Engineer: The target is a bacterial HD phosphohydrolase-like protein.

Target sequence: MTPGDVLARAGRLFAERGGAEYHGEAVTQLEHALQCAALAERDGRPAAWVVAALLHDVGHLLHGHGEAHLADGIDDDHEELGARFLARAFGPAVTEPIRMHVPAKRYLCAARAGYREGLSPASVRSLELQGGPMTAAEAAAFEAHPHFAAAVQLREYDDRAKVVGLATPPFDHFLTYLERCLRADRSA

Starting minibinder: MTKREREIEDDLRILRLKILMFTEDVDYYLKNKGKMSKKQRKNMRKFALRLLKSIKEDSDKIYKKFG

Folding the sequences together gives this model.
């Protein structure tokens, strides 16, 4: 499967399943993804950060879908599943912030006063299932990661991208960023 | 290679990607619509038609640059 094929399948997942409810919020999975990407674009972030914002929840669309076999078919965390699925198409500048955006919630709960109090009930529930706020040792390791800044920024966009009825560019608008980040096809 | 030629090459790569996604989405839709919910079918068509509109726009832009 080529990098372009992986991207086309990601687009199909959003087309078919992106209308699903986002975690008990009043927006869809596709609306959430587009709002994250639009925030990154508005702020002038690197193309890799725009792409990571757009695709970060693709793992939720893979659950119960035939594509989950690419990650062993195990009921896995969506960020890990999404990062594994995208790794053939995109490098670590995209996939690592995606893998890290769930731990980034745990990080911010430990490192930023007031952050936990702003979480939705669904986000609080998922935080506890994920192990709660990071310990000091976990936070230090997280801060040392080369993609720390991208992961934290993605988490902040993820938290804000819940605005009902907000106009965004459509998915195809972001194909310029996606193409720039796409791996060269080397499987020929 | 000039800046303009590089821009045309970039436009073509993006166009190929849009065409790939559009054709994959329509082929999948035609093969699987019987297994889709009403909402999924509507979303698939809407998504595909937006891609097609974008393909038309890109074609016009390339026409102006190459012509």
């Amino acid at each position: 499967m080529t990098p372009g094929d992986v991207l086309a399948r990601a687009g199909r997942l959003f087309a078919e399943r992106g209308g699903a409810e986002y975690h008990g919020e009043a927006v869809t999975q596709l609306e959430h993804a587009l709002q994250c990407a639009a925030l990154a674009e508005r702020d002038g972030r690197p193309a890799a950060w725009v792409v990571a914002a757009l695709l970060h929840d693709v793992g939720h669309l893979l659950h119960g879908h035939g594509e989950a076999h690419l990650a062993d078919g195990i009921d896995d965390d969506h960020e890990e599943l999404g990062a594994r699925f995208l790794a053939r198409a995109f490098g670590p500048a995209v996939t690592e912030p995606i893998r890290m955006h769930v731990p980034a919630k745990r990080y911010l709960c430990a490192a930023r006063a007031g952050y936990r109090e702003g979480l939705s009930p669904a986000s609080v529930r998922s935080l506890e299932l994920q192990g709660g706020p990071m310990t000091a040792a976990e936070a230090a390791a997280f801060e040392a990661h080369p993609h720390f800044a991208a992961a934290v920024q993605l988490r902040e966009y993820d938290d804000r991208a819940k605005v009902v009825g907000l106009a965004t560019p459509p998915f195809d608008h972001f194909l310029t960023y996606l193409e720039r980040c796409l791996r060269a096809d080397r499987s020929a | 290679m000039t800046k303009r030629e590089r821009e045309i090459e970039d436009d073509l790569r993006i166009l190929r990607l849009k065409i790939l996604m559009f054709t994959e989405d329509v082929d999948y839709y035609l093969k699987n619509k019987g297994k889709m919910s009403k909402k999924q079918r509507k979303n698939m068509r809407k998504f595909a038609l937006r891609l097609l509109k974008s393909i038309k726009e890109d074609s016009d832009k390339i026409y102006k640059k190459f012509g």

Analyst: All structures and binding effects here are model predictions, so experiments might show something different.

Engineer: Should I prioritize lysine in place of the binder's Ile8, a first-helix residue with no steady target contact?

Analyst: No, predicted binding falls, so Ile8 stays. The design has no reliable bound arrangement. Contacts don't explain this, though isoleucine may support the binder's own fold.

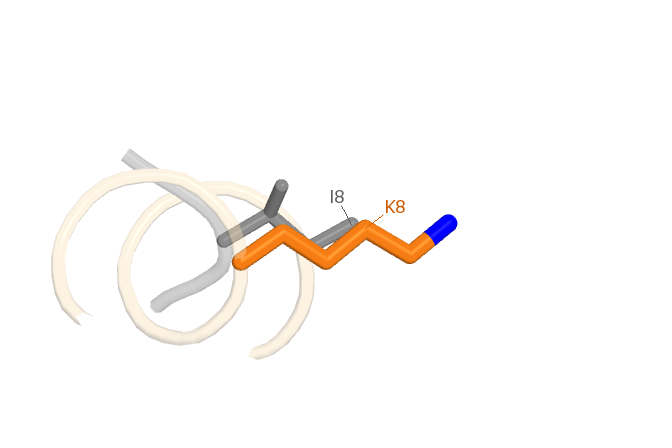
Lysine (orange) in place of Ile8 (gray), with no target residue (blue in close-ups) near enough to draw. Throughout, dashed lines are the polar contacts of just the one model drawn; the description keeps to bonds found in a majority of the models.

Engineer: True or false: methionine in place of Phe47, which rests against target Ala15 and Phe171 from the second helix, weakens binding.

Analyst: True, it is predicted to weaken, and the binder's placement becomes uncertain. A flexible chain probably fills this hydrophobic patch less well than a ring. Phe47 stays.

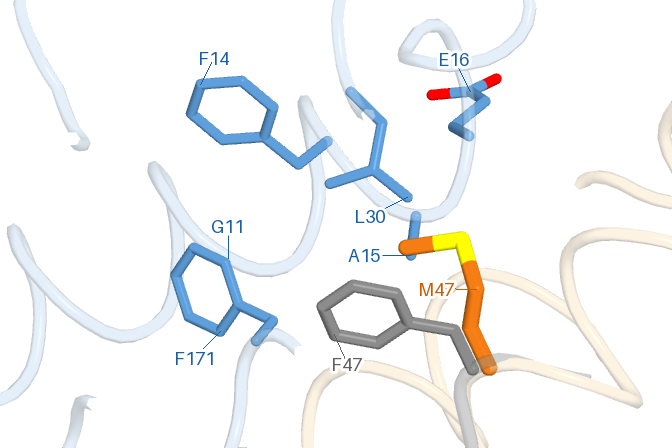
Methionine in place of Phe47, laid onto the parent's pose, near target Phe14, Ala15 and Phe171.

Engineer: Is the interaction likely to be reinforced by leucine in place of Met36, a loop residue touching target Glu16?

Analyst: Yes, the predicted gain is large, and this becomes the parent sequence. Leucine still touches Glu16. Binder Glu24 now meets target Ala8, while binder Ser54 stops packing against target Asp172. The less flexible leucine may steady the loop.

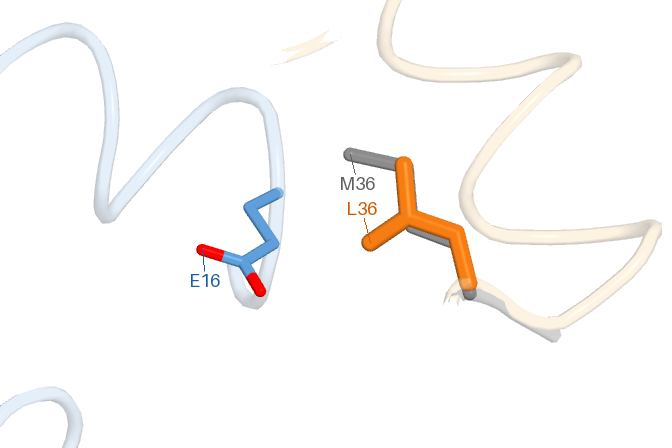
Leucine in place of Met36, beside target Glu16.

Engineer: Does aspartate in place of Phe47, the ring against target Ala15 and Phe171, deserve priority?

Analyst: No, computed binding drops sharply below the parent's, and no dependable placement emerges. Burying a charge in that nonpolar patch probably adds to the cost of losing the ring.

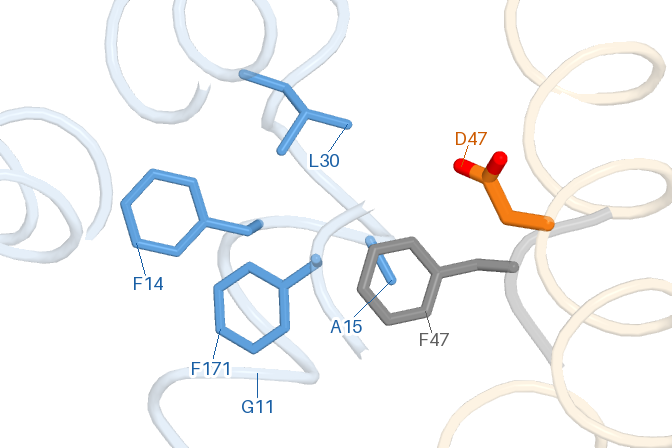
Aspartate in place of Phe47, near target Phe14, Ala15 and Phe171.

Engineer: Arg13, in the first helix, forms a salt bridge with target Glu179. True or false: lysine in its place weakens binding.

Analyst: True, as modelled, so Arg13 stays. Lysine touches Glu179 but loses the bridge, suggesting that arginine's reach and broad charged tip matter beyond charge alone.

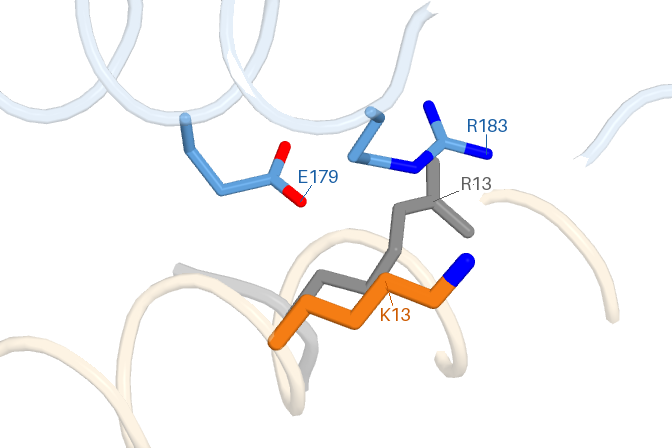
Lysine in place of Arg13, with target Glu179 and Arg183.

Engineer: Would valine in place of neighbouring Ile14, which lies against target Thr176 and Glu179, reinforce the interaction?

Analyst: Yes, expected binding is far stronger, making this the parent sequence. Valine keeps both contacts and adds target Leu175. Binder Met21 gains target Leu7 and Gly11, and binder Ser54 again nestles against target Asp172. The smaller side chain may let the helix settle closer.

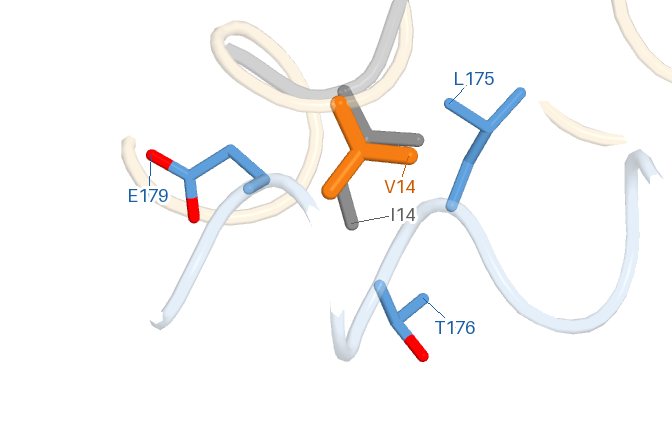
Valine in place of Ile14, with target Leu175, Thr176 and Glu179.

Engineer: Leu17, a turn further along, meets target Leu7, Glu179 and Leu182. Should I prioritize tyrosine in its place?

Analyst: No, predicted binding falls steeply. Tyrosine touches the same residues, so the contacts alone give no explanation. Its bulky, polar-tipped ring may fit poorly where leucine sits.

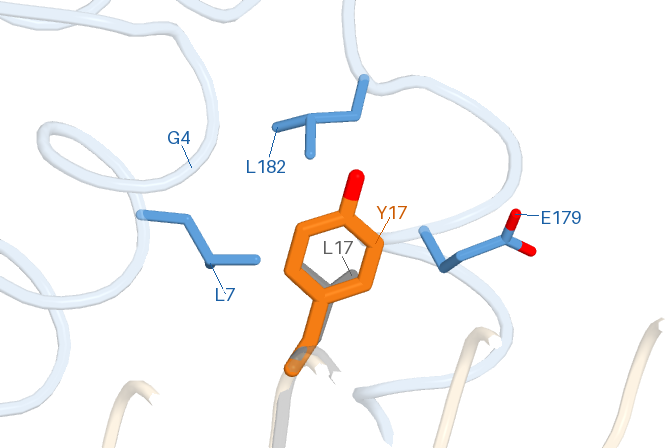
Tyrosine in place of Leu17, with target Gly4, Leu7, Glu179 and Leu182.

Engineer: True or false: tyrosine in place of Leu36, the loop's contact with target Glu16, makes a weaker binder.

Analyst: True, much weaker in the prediction, so Leu36 stays. Tyrosine hydrogen-bonds to Glu16, but binder Tyr28 loses its own bond there. Binder Met21 loses target Leu7 and Gly11, and binder Glu24 nears the like-charged target Asp5. The large ring probably shifts the binder.

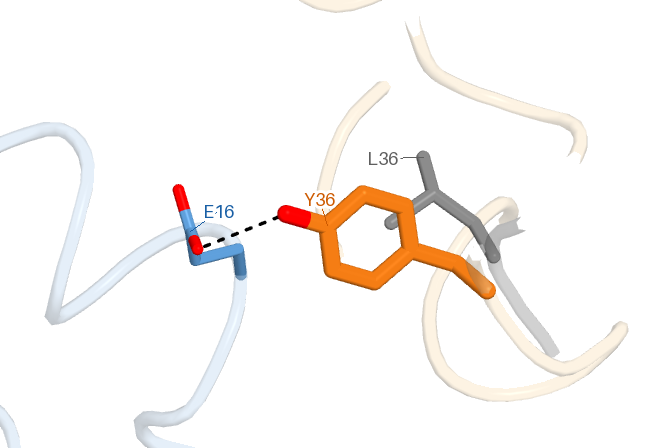
Tyrosine in place of Leu36, beside target Glu16.

Engineer: Is valine in place of Asp25, which touches target Arg12 from the first helix, likely to reinforce the interaction?

Analyst: Yes, modelled binding improves, and the change joins the parent sequence. Valine keeps Arg12 and adds target Ala15. Aspartate shows no salt bridge here, so nonpolar packing plausibly serves better than its charge.

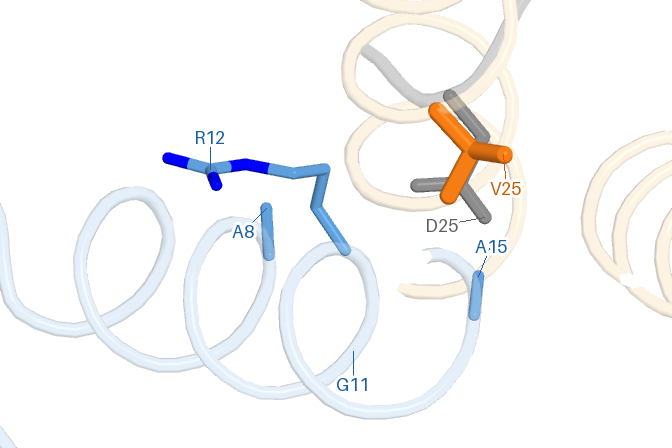
Valine in place of Asp25, with target Ala8, Gly11, Arg12 and Ala15.

Engineer: Tyr28, in the first helix, leans on target Arg12 and Glu16, hydrogen-bonding to the latter. Should I favor tryptophan in its place?

Analyst: No particular reason; predicted binding is about the same, so Tyr28 stays. Tryptophan preserves those contacts, presumably because it also combines an aromatic face with a hydrogen-bond donor.

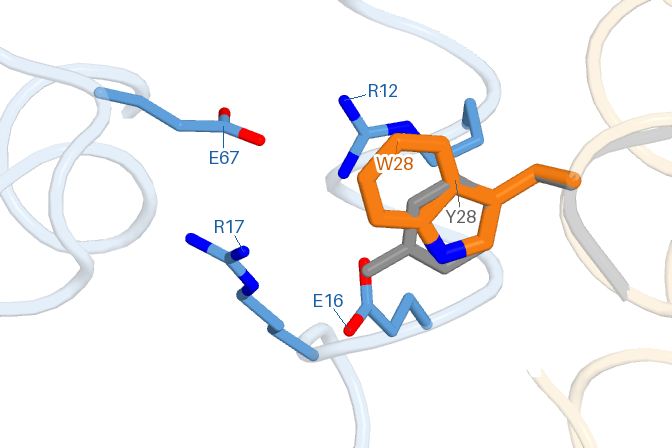
Tryptophan in place of Tyr28, with target Arg12, Glu16, Arg17 and Glu67.

Engineer: True or false: serine in place of Asn43, which grazes target Ala15 and Gly19 from the second helix, weakens binding.

Analyst: False; computed binding barely shifts, and the parent stands. Serine hydrogen-bonds to the backbone of Ala15, but that may merely replace a bond to water.

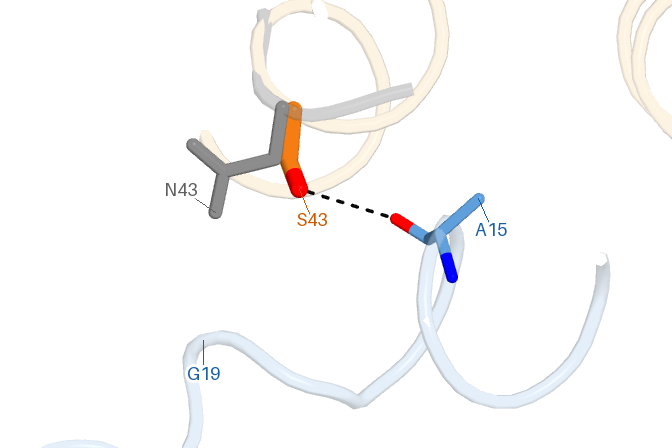
Serine in place of Asn43, with target Ala15 and Gly19.

Engineer: Lys18, in the first helix, lies against target Leu175. Would methionine in its place reinforce the interaction?

Analyst: No, it is predicted to undermine it badly. Methionine keeps that contact, but binder Val14 loses target Leu175 and Thr176. Disturbed packing nearby may outweigh the added hydrophobicity.

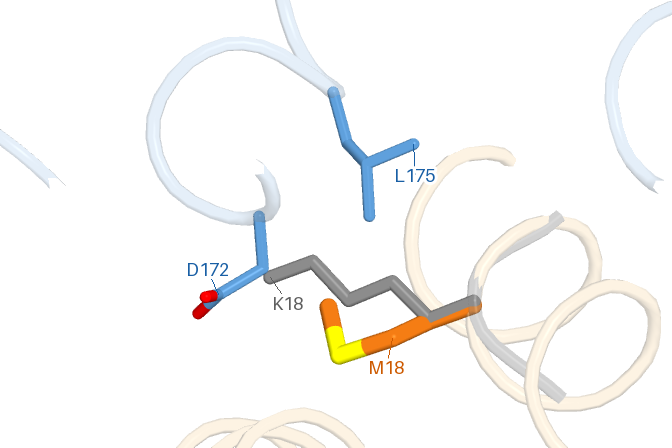
Methionine in place of Lys18, with target Asp172 and Leu175.

Engineer: Arg50, in the second helix, touches target Pro170 and forms a salt bridge with target Asp172. Should I prioritize serine in its place?

Analyst: No particular reason; expected binding is essentially unchanged, so Arg50 stays. Serine hydrogen-bonds to Asp172 and binder Leu51 gains contact there, while binder Ser54 loses its hydrogen bond to it. Gains and losses may cancel.

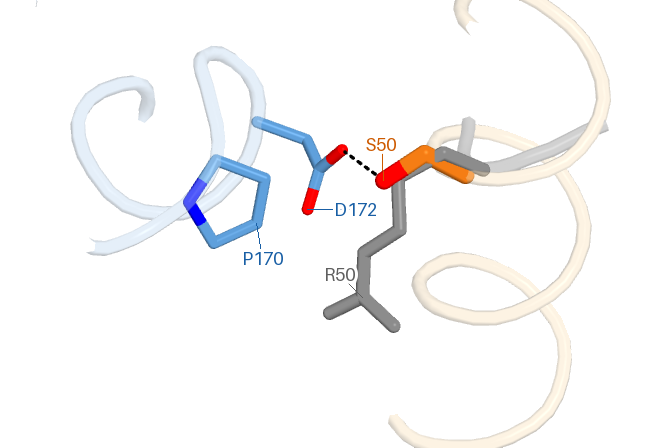
Serine in place of Arg50, with target Pro170 and Asp172.

Engineer: True or false: histidine in place of Arg50, at those same contacts, weakens binding.

Analyst: False; predicted binding hardly moves, and the parent is retained. Histidine only brushes target Pro170 and Asp172. Both replacements suggest that this salt bridge contributes little.

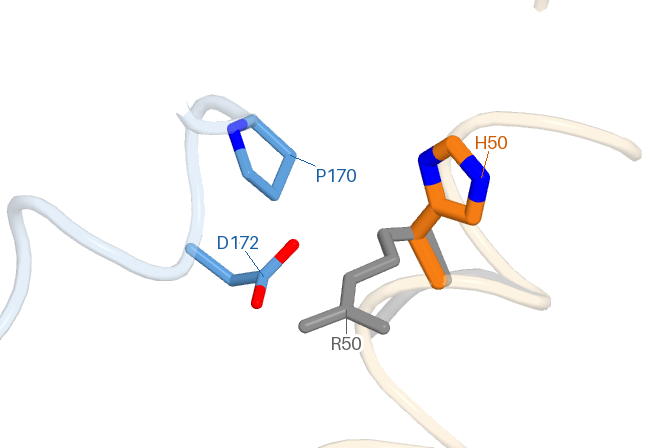
Histidine in place of Arg50, with target Pro170 and Asp172.

Engineer: Is the interaction likely to be reinforced by valine in place of Glu24, which meets target Ala8 and Arg12 from the first helix?

Analyst: No, the prediction leaves it about as it is, so Glu24 stays. Valine keeps only Ala8, suggesting that this position's contact with Arg12 is dispensable.

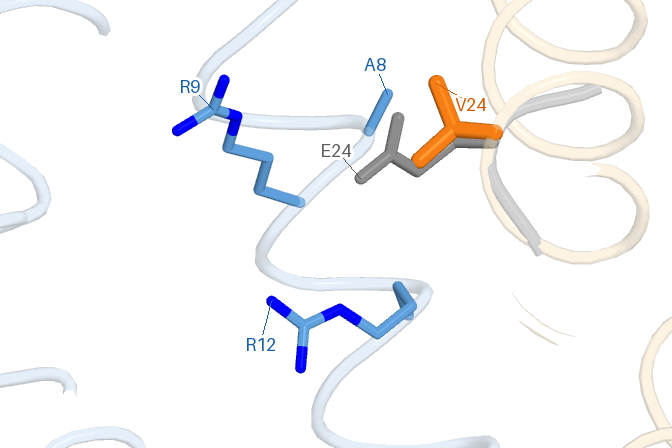
Valine in place of Glu24, with target Ala8, Arg9 and Arg12.

Engineer: Which design comes out best?

Analyst: The one with leucine in place of Met36 and valine in place of both Ile14 and Asp25. Its interface is confidently modelled, and its predicted binding far exceeds the starting design's.

Final sequence: MTKREREIEDDLRVLRLKILMFTEVVDYYLKNKGKLSKKQRKNMRKFALRLLKSIKEDSDKIYKKFG

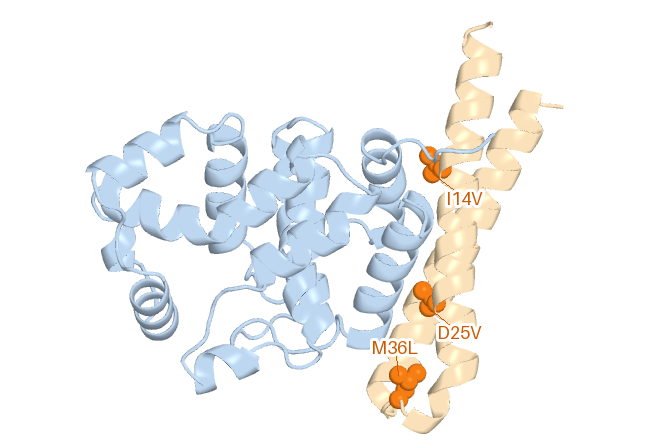
The final complex, with the target pale blue, the binder pale orange and the changed side chains as orange spheres.

Engineer: What does this target want from a binder?

Analyst: The predictions favor compact nonpolar side chains: Val14 against target Leu175 and Thr176, Leu17 against target Leu7 and Leu182, Val25 against target Arg12 and Ala15, and Leu36 beside target Glu16. They also favor Phe47 on target Ala15 and Phe171, Arg13 bridging to target Glu179, and Lys18 along target Leu175. Binder Met21 sits centrally, though no change tests it.

Binder position 28 accepts tyrosine or tryptophan, and positions 24, 43 and 50 tolerate the replacements tried. For predicted binding, avoid tyrosine at 17 or 36, methionine at 18, methionine or aspartate at 47, and lysine at 13 or even at 8, away from the interface.